# Tuning a nanobody against a clostridial G39P domain protein

The target is a replicative helicase inhibitor G39P N-terminal domain-containing protein from an unclassified Clostridium. The binding site is mostly helical, mixing hydrophobic and charged side chains, with some loop residues alongside.

Target sequence: MNKEVFKEQMDILLIAYPNWRIKETDPTTMKVWYESLTENGFNDDNFPKVVKAYMTKECLPPTIASLIDCKKRNGLYEKKKPKLNFVYRDL

Starting nanobody: QVQLVESGGGLVQAGDSLRLSCAASGRTSSIKSMAWFRQAPGKEREFVAAIYSRTGSTYYADSVRGRFTISKDNAKNTVNLRMNSLKSEDTAIYYCAAGTHLVPFDVDDPEMYNYWGQGTQVTVSS

Here is the predicted structure of the unmutated complex.
């Protein structure tokens, strides 16, 4: 996942959940979130969609686990590159 | 659209204190973090300290922890670096930087900051 996309979406969540008590005093906190979300199939396409879905349905601030669950519940899996068996994509 | 101007650099003796200031102007409402970096001759630019506006959280390089203090005056859009117990190893050009993201992520990476000042020289004589 692109670091700019991660920062933008985390900023949105911080705004949406103003009482979120995430421990920001340790500079590794956001690194753990970034690495964990990336390793669990979040990318530039699906992460903004998951964040939007989460904010419209959930009253409580997210955890890494609740974002993964939201991704699964909304079918927002890793988007694979399209393959056309009989049509050239260059056409 | 944001300009940063450092001030307060100079020549001091080892053990002295010095205060750097960085004034931000322009579209300052976009600024969510401010930081100090430094570059000694023949070395790469290194992180010194950062402060994030949302929580007031501060971050320091290990080499300056306990000696330097970063603080922000929100009314003036000014960040300060108070440097105590200065050493010859602290000799460098000090740069002010500003970032536009709320989340503190890779705070020691220069690429995380969108705006940069021209720098101010700090020289610590033995």
């Amino acid at each position: 996942m692109n670091k700019e996309v991660f920062k933008e979406q985390m900023d949105i969540l911080l705004i949406a959940y103003p009482n979120w008590r995430i421990k920001e005093t340790d500079p590794t906190t956001m690194k753990v979130w970034y690495e964990s979300l990336t390793e669990n199939g979040f990318n530039d396409d699906n992460f903004p969609k998951v964040v939007k879905a989460y904010m419209t349905k959930e009253c409580l601030p997210p955890t890494i686990a609740s974002l993964i669950d939201c991704k699964k519940r909304n079918g927002l899996y890793e988007k694979k590159k399209p393959k056309l068996n009989f049509v050239y994509r260059d056409l | 659209q944001v300009q940063l101007v450092e001030s307060g650099g100079g020549l001091v003796q080892a053990g002295d204190s010095l205060r750097l200031s960085c004034a931000a102007s322009g579209r300052t409402s976009s600024i969510k973090s401010m930081a100090w970096f430094r570059q000694a001759p023949g070395k790469e630019r290194e992180f010194v300290a950062a402060i994030y506006s949302r929580t007031g959280s501060t971050y320091y390089a290990d080499s300056v922890r306990g000696r330097f203090t970063i603080s922000k005056d929100n009314a003036k859009n000014t960040v300060n670096l108070r440097m105590n117990s200065l050493k010859s190893e602290d000799t460098a050009i000090y740069y002010c930087a500003a970032g536009t993201h709320l989340v503190p992520f890779d705070v020691d990476d220069p690429e995380m900051y969108n705006y940069w000042g021209q720098g101010t020289q700090v020289t610590v004589s033995s």

All structures and binding outcomes here are computed, and none has been tested experimentally. Numbering runs sequentially along each chain rather than following an antibody scheme.

The starting nanobody binds mainly through CDR3 in the model. Its H101 hydrogen-bonds to target E4 and D11, while L102, V103 and F105 lie against the helices. In CDR2, R54 touches target L14 and Y59 touches target P27.

Every replacement is in the binder. Each mutant is built from, and compared with, the best design so far, called the template.

## F105K

Is binding gained or reduced with F105K?

Result: Predicted binding is greatly reduced. Binder F105 nestles among target K3, F6, K7, M30, K31 and Y34, whereas the mutant cannot be placed reliably. Lysine probably sacrifices aromatic packing while bringing positive charge close to the target's lysines.

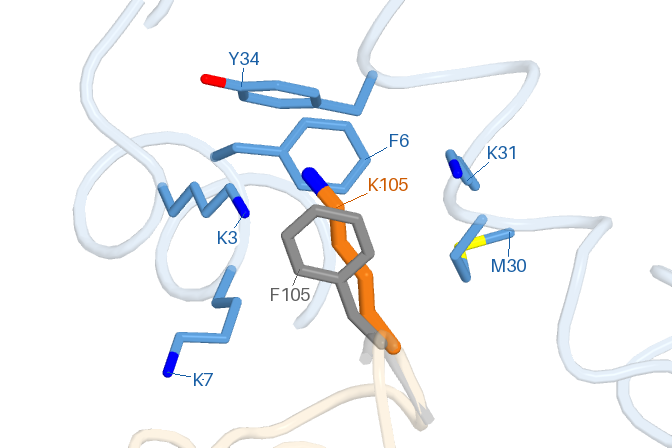
F105K laid onto the template's pose, with the old side chain gray, the new one orange, and target K3, F6, K7, M30, K31 and Y34 blue. These views use one predicted model apiece and draw its polar contacts as dashes; only those that persist from model to model count as bonds in the text.

## F105W

Does the F105W mutant gain or lose affinity?

Result: It loses much of its predicted affinity. No dependable binding arrangement emerges. Tryptophan preserves aromatic character, so the space around binder F105 seems selective for size and shape too.

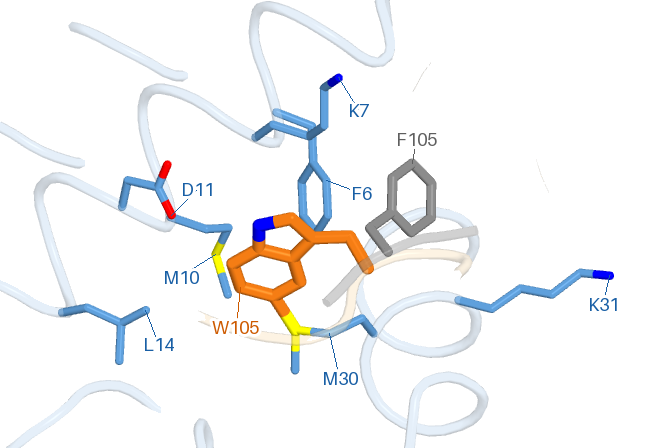
F105W with target F6, K7, M10, M30 and K31.

## V103A

How does the V103A mutant bind compared with the template?

Result: It is predicted to bind far more weakly. Binder V103 rests against target K7, M10 and M30, and its backbone hydrogen-bonds to D11. The mutant's placement is uncertain, perhaps because alanine is too small to fill this largely hydrophobic patch.

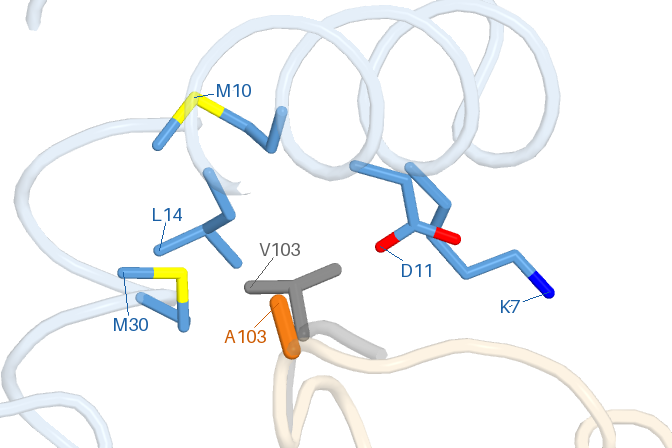
V103A with target K7, M10, D11, L14 and M30.

## S53P

How is binding affected by S53P?

Result: It hardly is, in the prediction, and the template stays. Neither serine nor proline at this CDR2 position keeps a steady contact with the target.

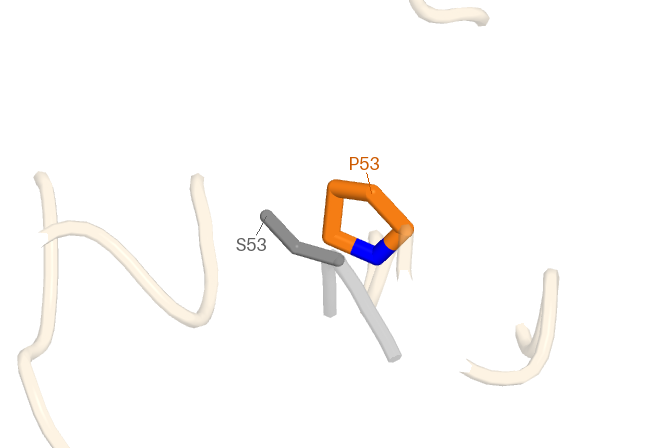
S53P, with no target residue near enough to draw.

## R54H

What happens to binding with R54H?

Result: Predicted binding is roughly unchanged, and arginine stays. Histidine gives up the contact with target L14 and forms no lasting substitute, suggesting that this contact adds little in the current template.

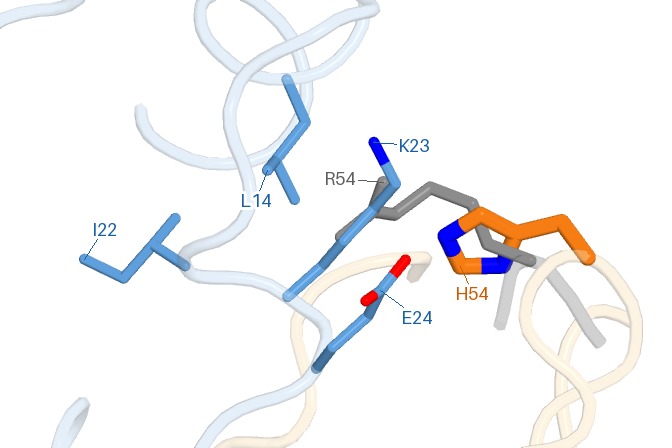
R54H with target L14, I22, K23 and E24.

## F105N and M112D

Is binding gained or reduced with F105N plus M112D?

Result: It is sharply reduced in the model. These CDR3 replacements remove the F105 ring and the methionine lying against target K7, and no convincing complex forms. The other mutants at 105 make the lost ring a likely cause, but the two effects cannot be separated.

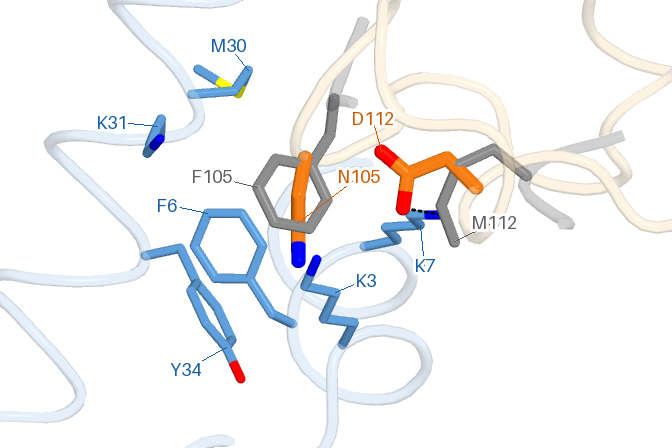
F105N and M112D with target K3, F6, K7, M30, K31 and Y34.

## M112W

Does the M112W mutant gain or lose affinity?

Result: It loses predicted affinity. A bulky ring may fit beside target K7 less easily than flexible methionine, although the mutant's position is too uncertain to show this.

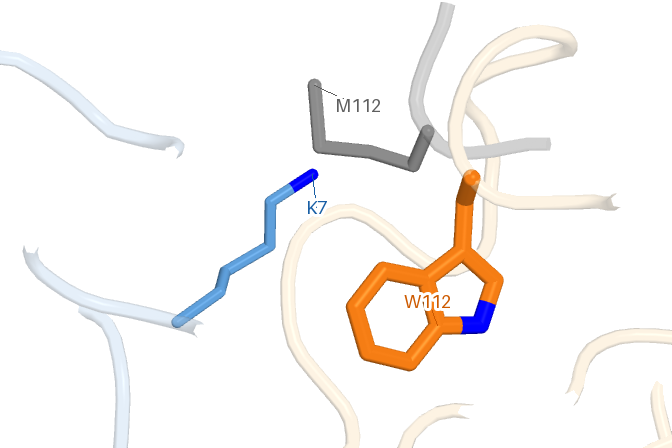
M112W with target K7.

## T55H

How does the T55H mutant bind compared with the template?

Result: It is predicted to bind more tightly and becomes the template. In CDR2, threonine only grazes target E24, whereas histidine lies against R21. Binder R54 also gains hydrogen bonds to the backbone of target Y17 and P18, though binder L102 stops packing against D11. The larger side chain may help seat CDR2 on the target's loop.

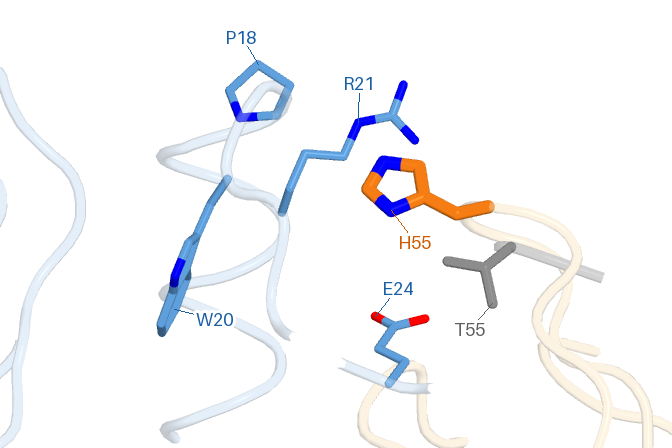
T55H with target P18, W20, R21 and E24.

## R54I

How is binding affected by R54I?

Result: Negatively, in the prediction. Binder R54 now hydrogen-bonds to the backbone of target L14, Y17, P18 and W20 and forms a salt bridge with E24. Isoleucine's side chain can do neither and makes no stable contact. Since R54H is neutral in the earlier template, arginine's value may depend on its neighbor at 55.

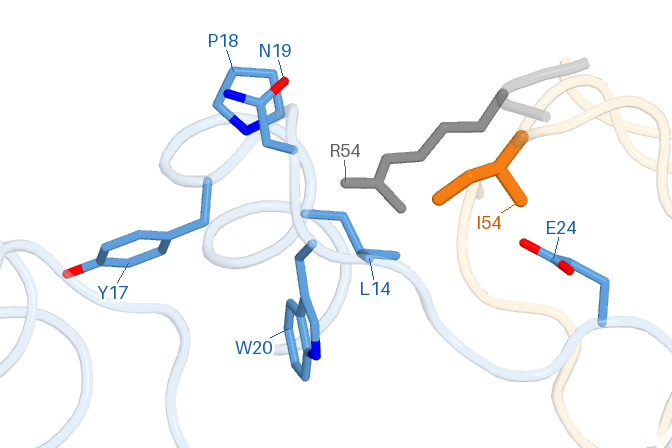
R54I with target L14, Y17, P18, W20 and E24.

## H55I

What happens to binding with H55I?

Result: Little changes in predicted binding, so histidine stays. Isoleucine trades the contact with target R21 for a light touch on L14 and I22, and binder R54 loses its L14 packing and its bonds to Y17 and P18. New contacts may compensate: binder Y59 meets target D26, and binder L102 again packs against D11.

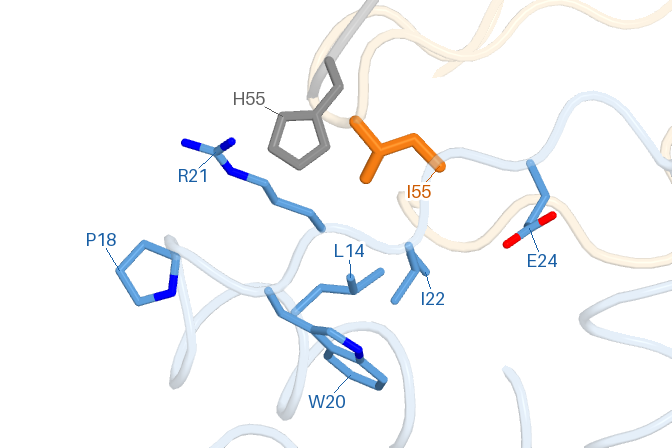
H55I with target L14, P18, W20, R21, I22 and E24.

## L102K

Is binding gained or reduced with L102K?

Result: Computed binding is strongly reduced. Lysine keeps the backbone hydrogen bond to target D11 and lies against that residue, but loses leucine's contacts with L14 and I15. Binder R54 also loses its bonds to target Y17 and P18. A positive charge near D11 apparently cannot replace hydrophobic packing.

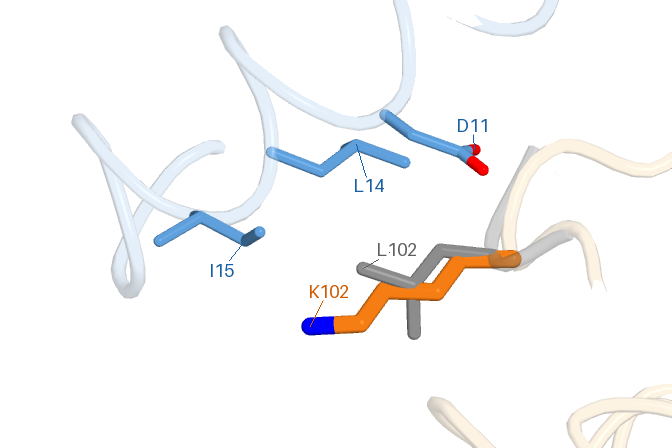
L102K with target D11, L14 and I15.

## P104R

Does the P104R mutant gain or lose affinity?

Result: It suffers a large predicted loss. Binder P104 only brushes target E24 and M30, yet the mutant finds no reliable fit. Contacts do not explain this, but proline's rigidity may shape CDR3 between V103 and F105.

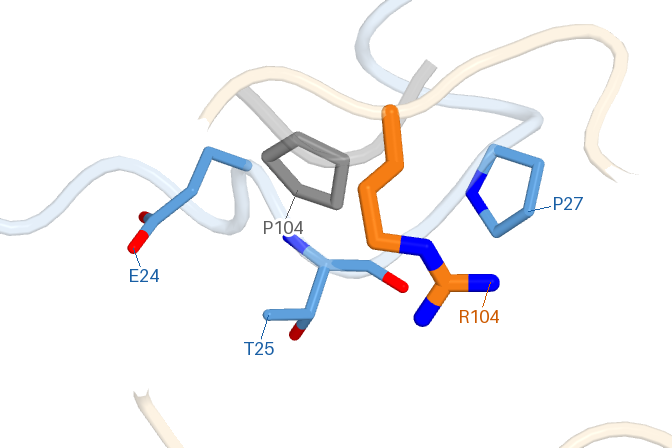
P104R with target E24, T25 and P27.

## D106E

How does the D106E mutant bind compared with the template?

Result: It binds more tightly in the model and is carried forward. Glutamate keeps this CDR3 position's salt bridge with target K3 and adds packing against it, plausibly through its extra methylene. CDR2 contacts also shift: binder R54 and H55 pack against target E24, H55 hydrogen-bonds to it, and R54 releases the backbone of Y17, P18 and W20.

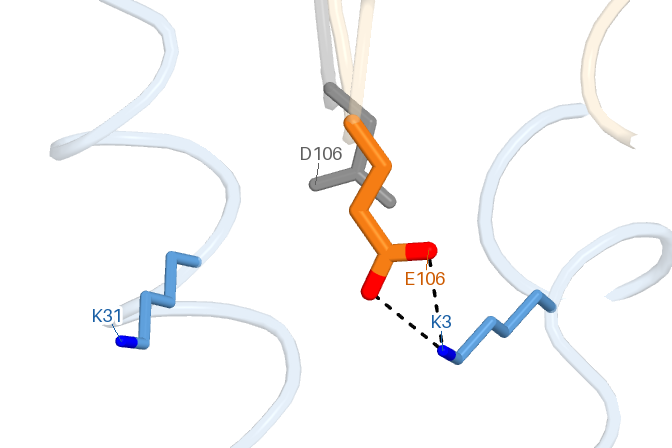
D106E with target K3 and K31.

## V107P and M112G

How is binding affected by V107P plus M112G?

Result: Positively, as computed, and both join the template. In CDR3, proline settles against target P27, which valine scarcely reaches. Glycine gives up methionine's packing against target K3 and K7. Binder R54 gains hydrogen bonds to target T25 and the W20 backbone, binder H55 meets I22, and both lose interactions with E24. Neither replacement can be credited alone.

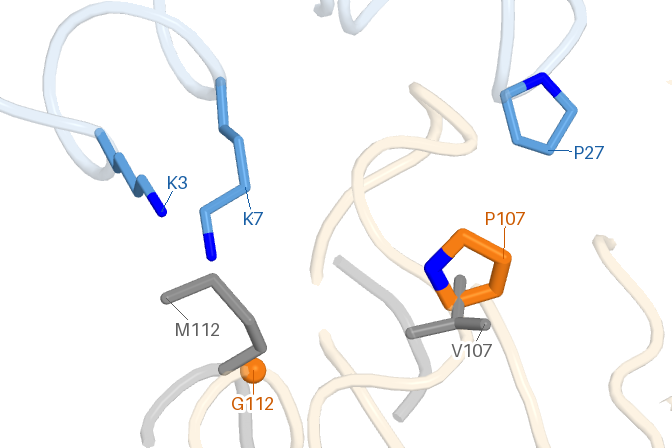
V107P and M112G with target K3, K7 and P27.

## H55V and P104Y

What happens to binding with H55V plus P104Y?

Result: Predicted binding gets much weaker. Valine touches target E24 instead of I22, and tyrosine adds E24 and T25 to proline's contacts with D26 and P27. Binder R54 swaps its bond to target T25 for packing and a salt bridge with E24. These contacts offer no clear explanation. Losing proline may matter, as with P104R, but valine could contribute.

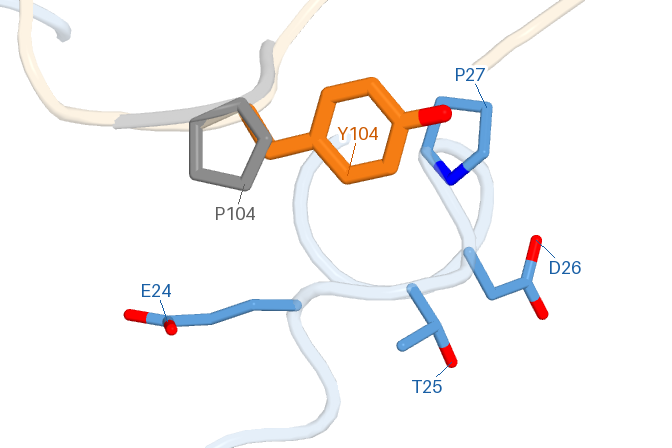
P104Y with target E24, T25, D26 and P27.

## H55T

Is binding gained or reduced with H55T?

Result: Reduced, according to the prediction. Threonine still touches target I22, but binder R54 loses its bonds to W20 and T25. A new R54 bond to the target's L14 backbone and renewed packing of binder L102 against D11 apparently do not compensate. Position 55 may act partly through its neighbor.

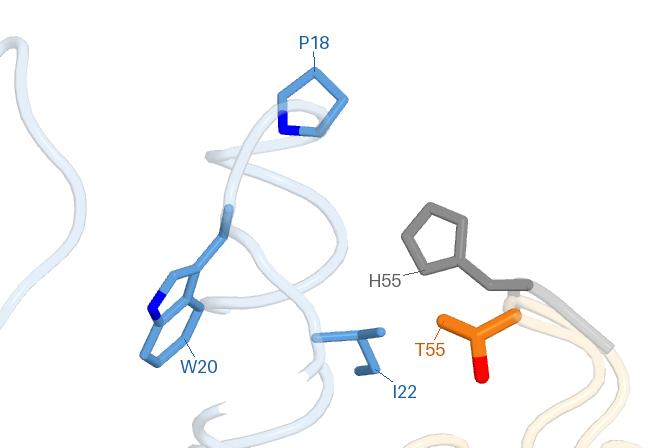
H55T with target P18, W20 and I22.

## V103I and F105P

Does the mutant with V103I and F105P gain or lose affinity?

Result: Its expected affinity falls steeply. Binder V103 contacts target K7, M10, L14 and M30, beside the F105 site, and the mutant has no trustworthy placement. Proline removes the aromatic ring and constrains the backbone, which could suffice, so isoleucine's own effect is unknown.

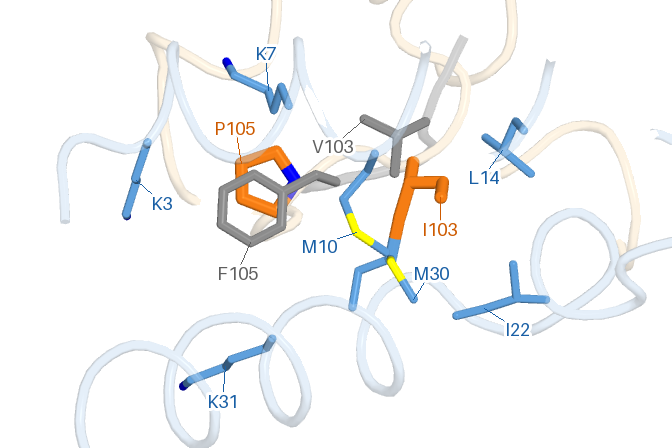
V103I and F105P with target K3, K7, M10, L14, M30 and K31.

## The final design

The best design carries T55H, D106E, V107P and M112G. It has a confidently modelled interface and is predicted to bind far better than the starting nanobody.

Final sequence: QVQLVESGGGLVQAGDSLRLSCAASGRTSSIKSMAWFRQAPGKEREFVAAIYSRHGSTYYADSVRGRFTISKDNAKNTVNLRMNSLKSEDTAIYYCAAGTHLVPFEPDDPEGYNYWGQGTQVTVSS

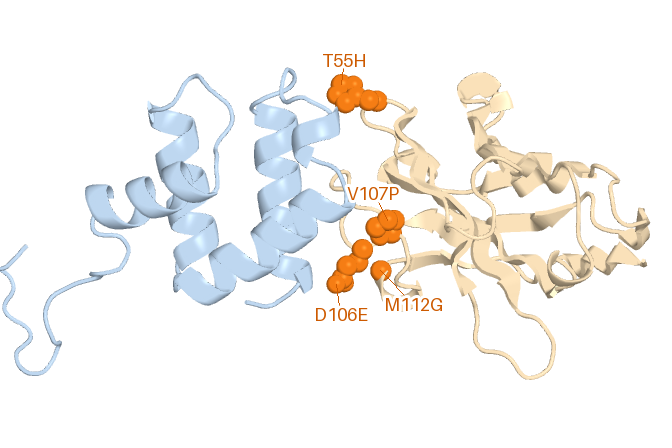
The final complex, with the target pale blue, the binder pale orange, and the side chains changed by T55H, D106E, V107P and M112G as orange spheres.

## What this target wants

The predictions favor a hydrophobic CDR3 core: leucine at 102 against target I15, valine at 103 against M10, L14 and M30, and phenylalanine at 105 beside F6, M30 and Y34, with proline at 104 probably holding the loop's shape. Binder H101 and the backbone at 102 and 103 supply hydrogen bonds to target D11.

Around that core, they favor glutamate at 106 for target K3, and proline at 107 together with glycine at 112. In CDR2, they favor hydrogen-bonding arginine at 54 and histidine over threonine at 55, where isoleucine does about as well as histidine in the template tested.

They argue against lysine at 102, alanine at 103, replacing P104 or F105, tryptophan at 112, and isoleucine at 54 once H55 is present.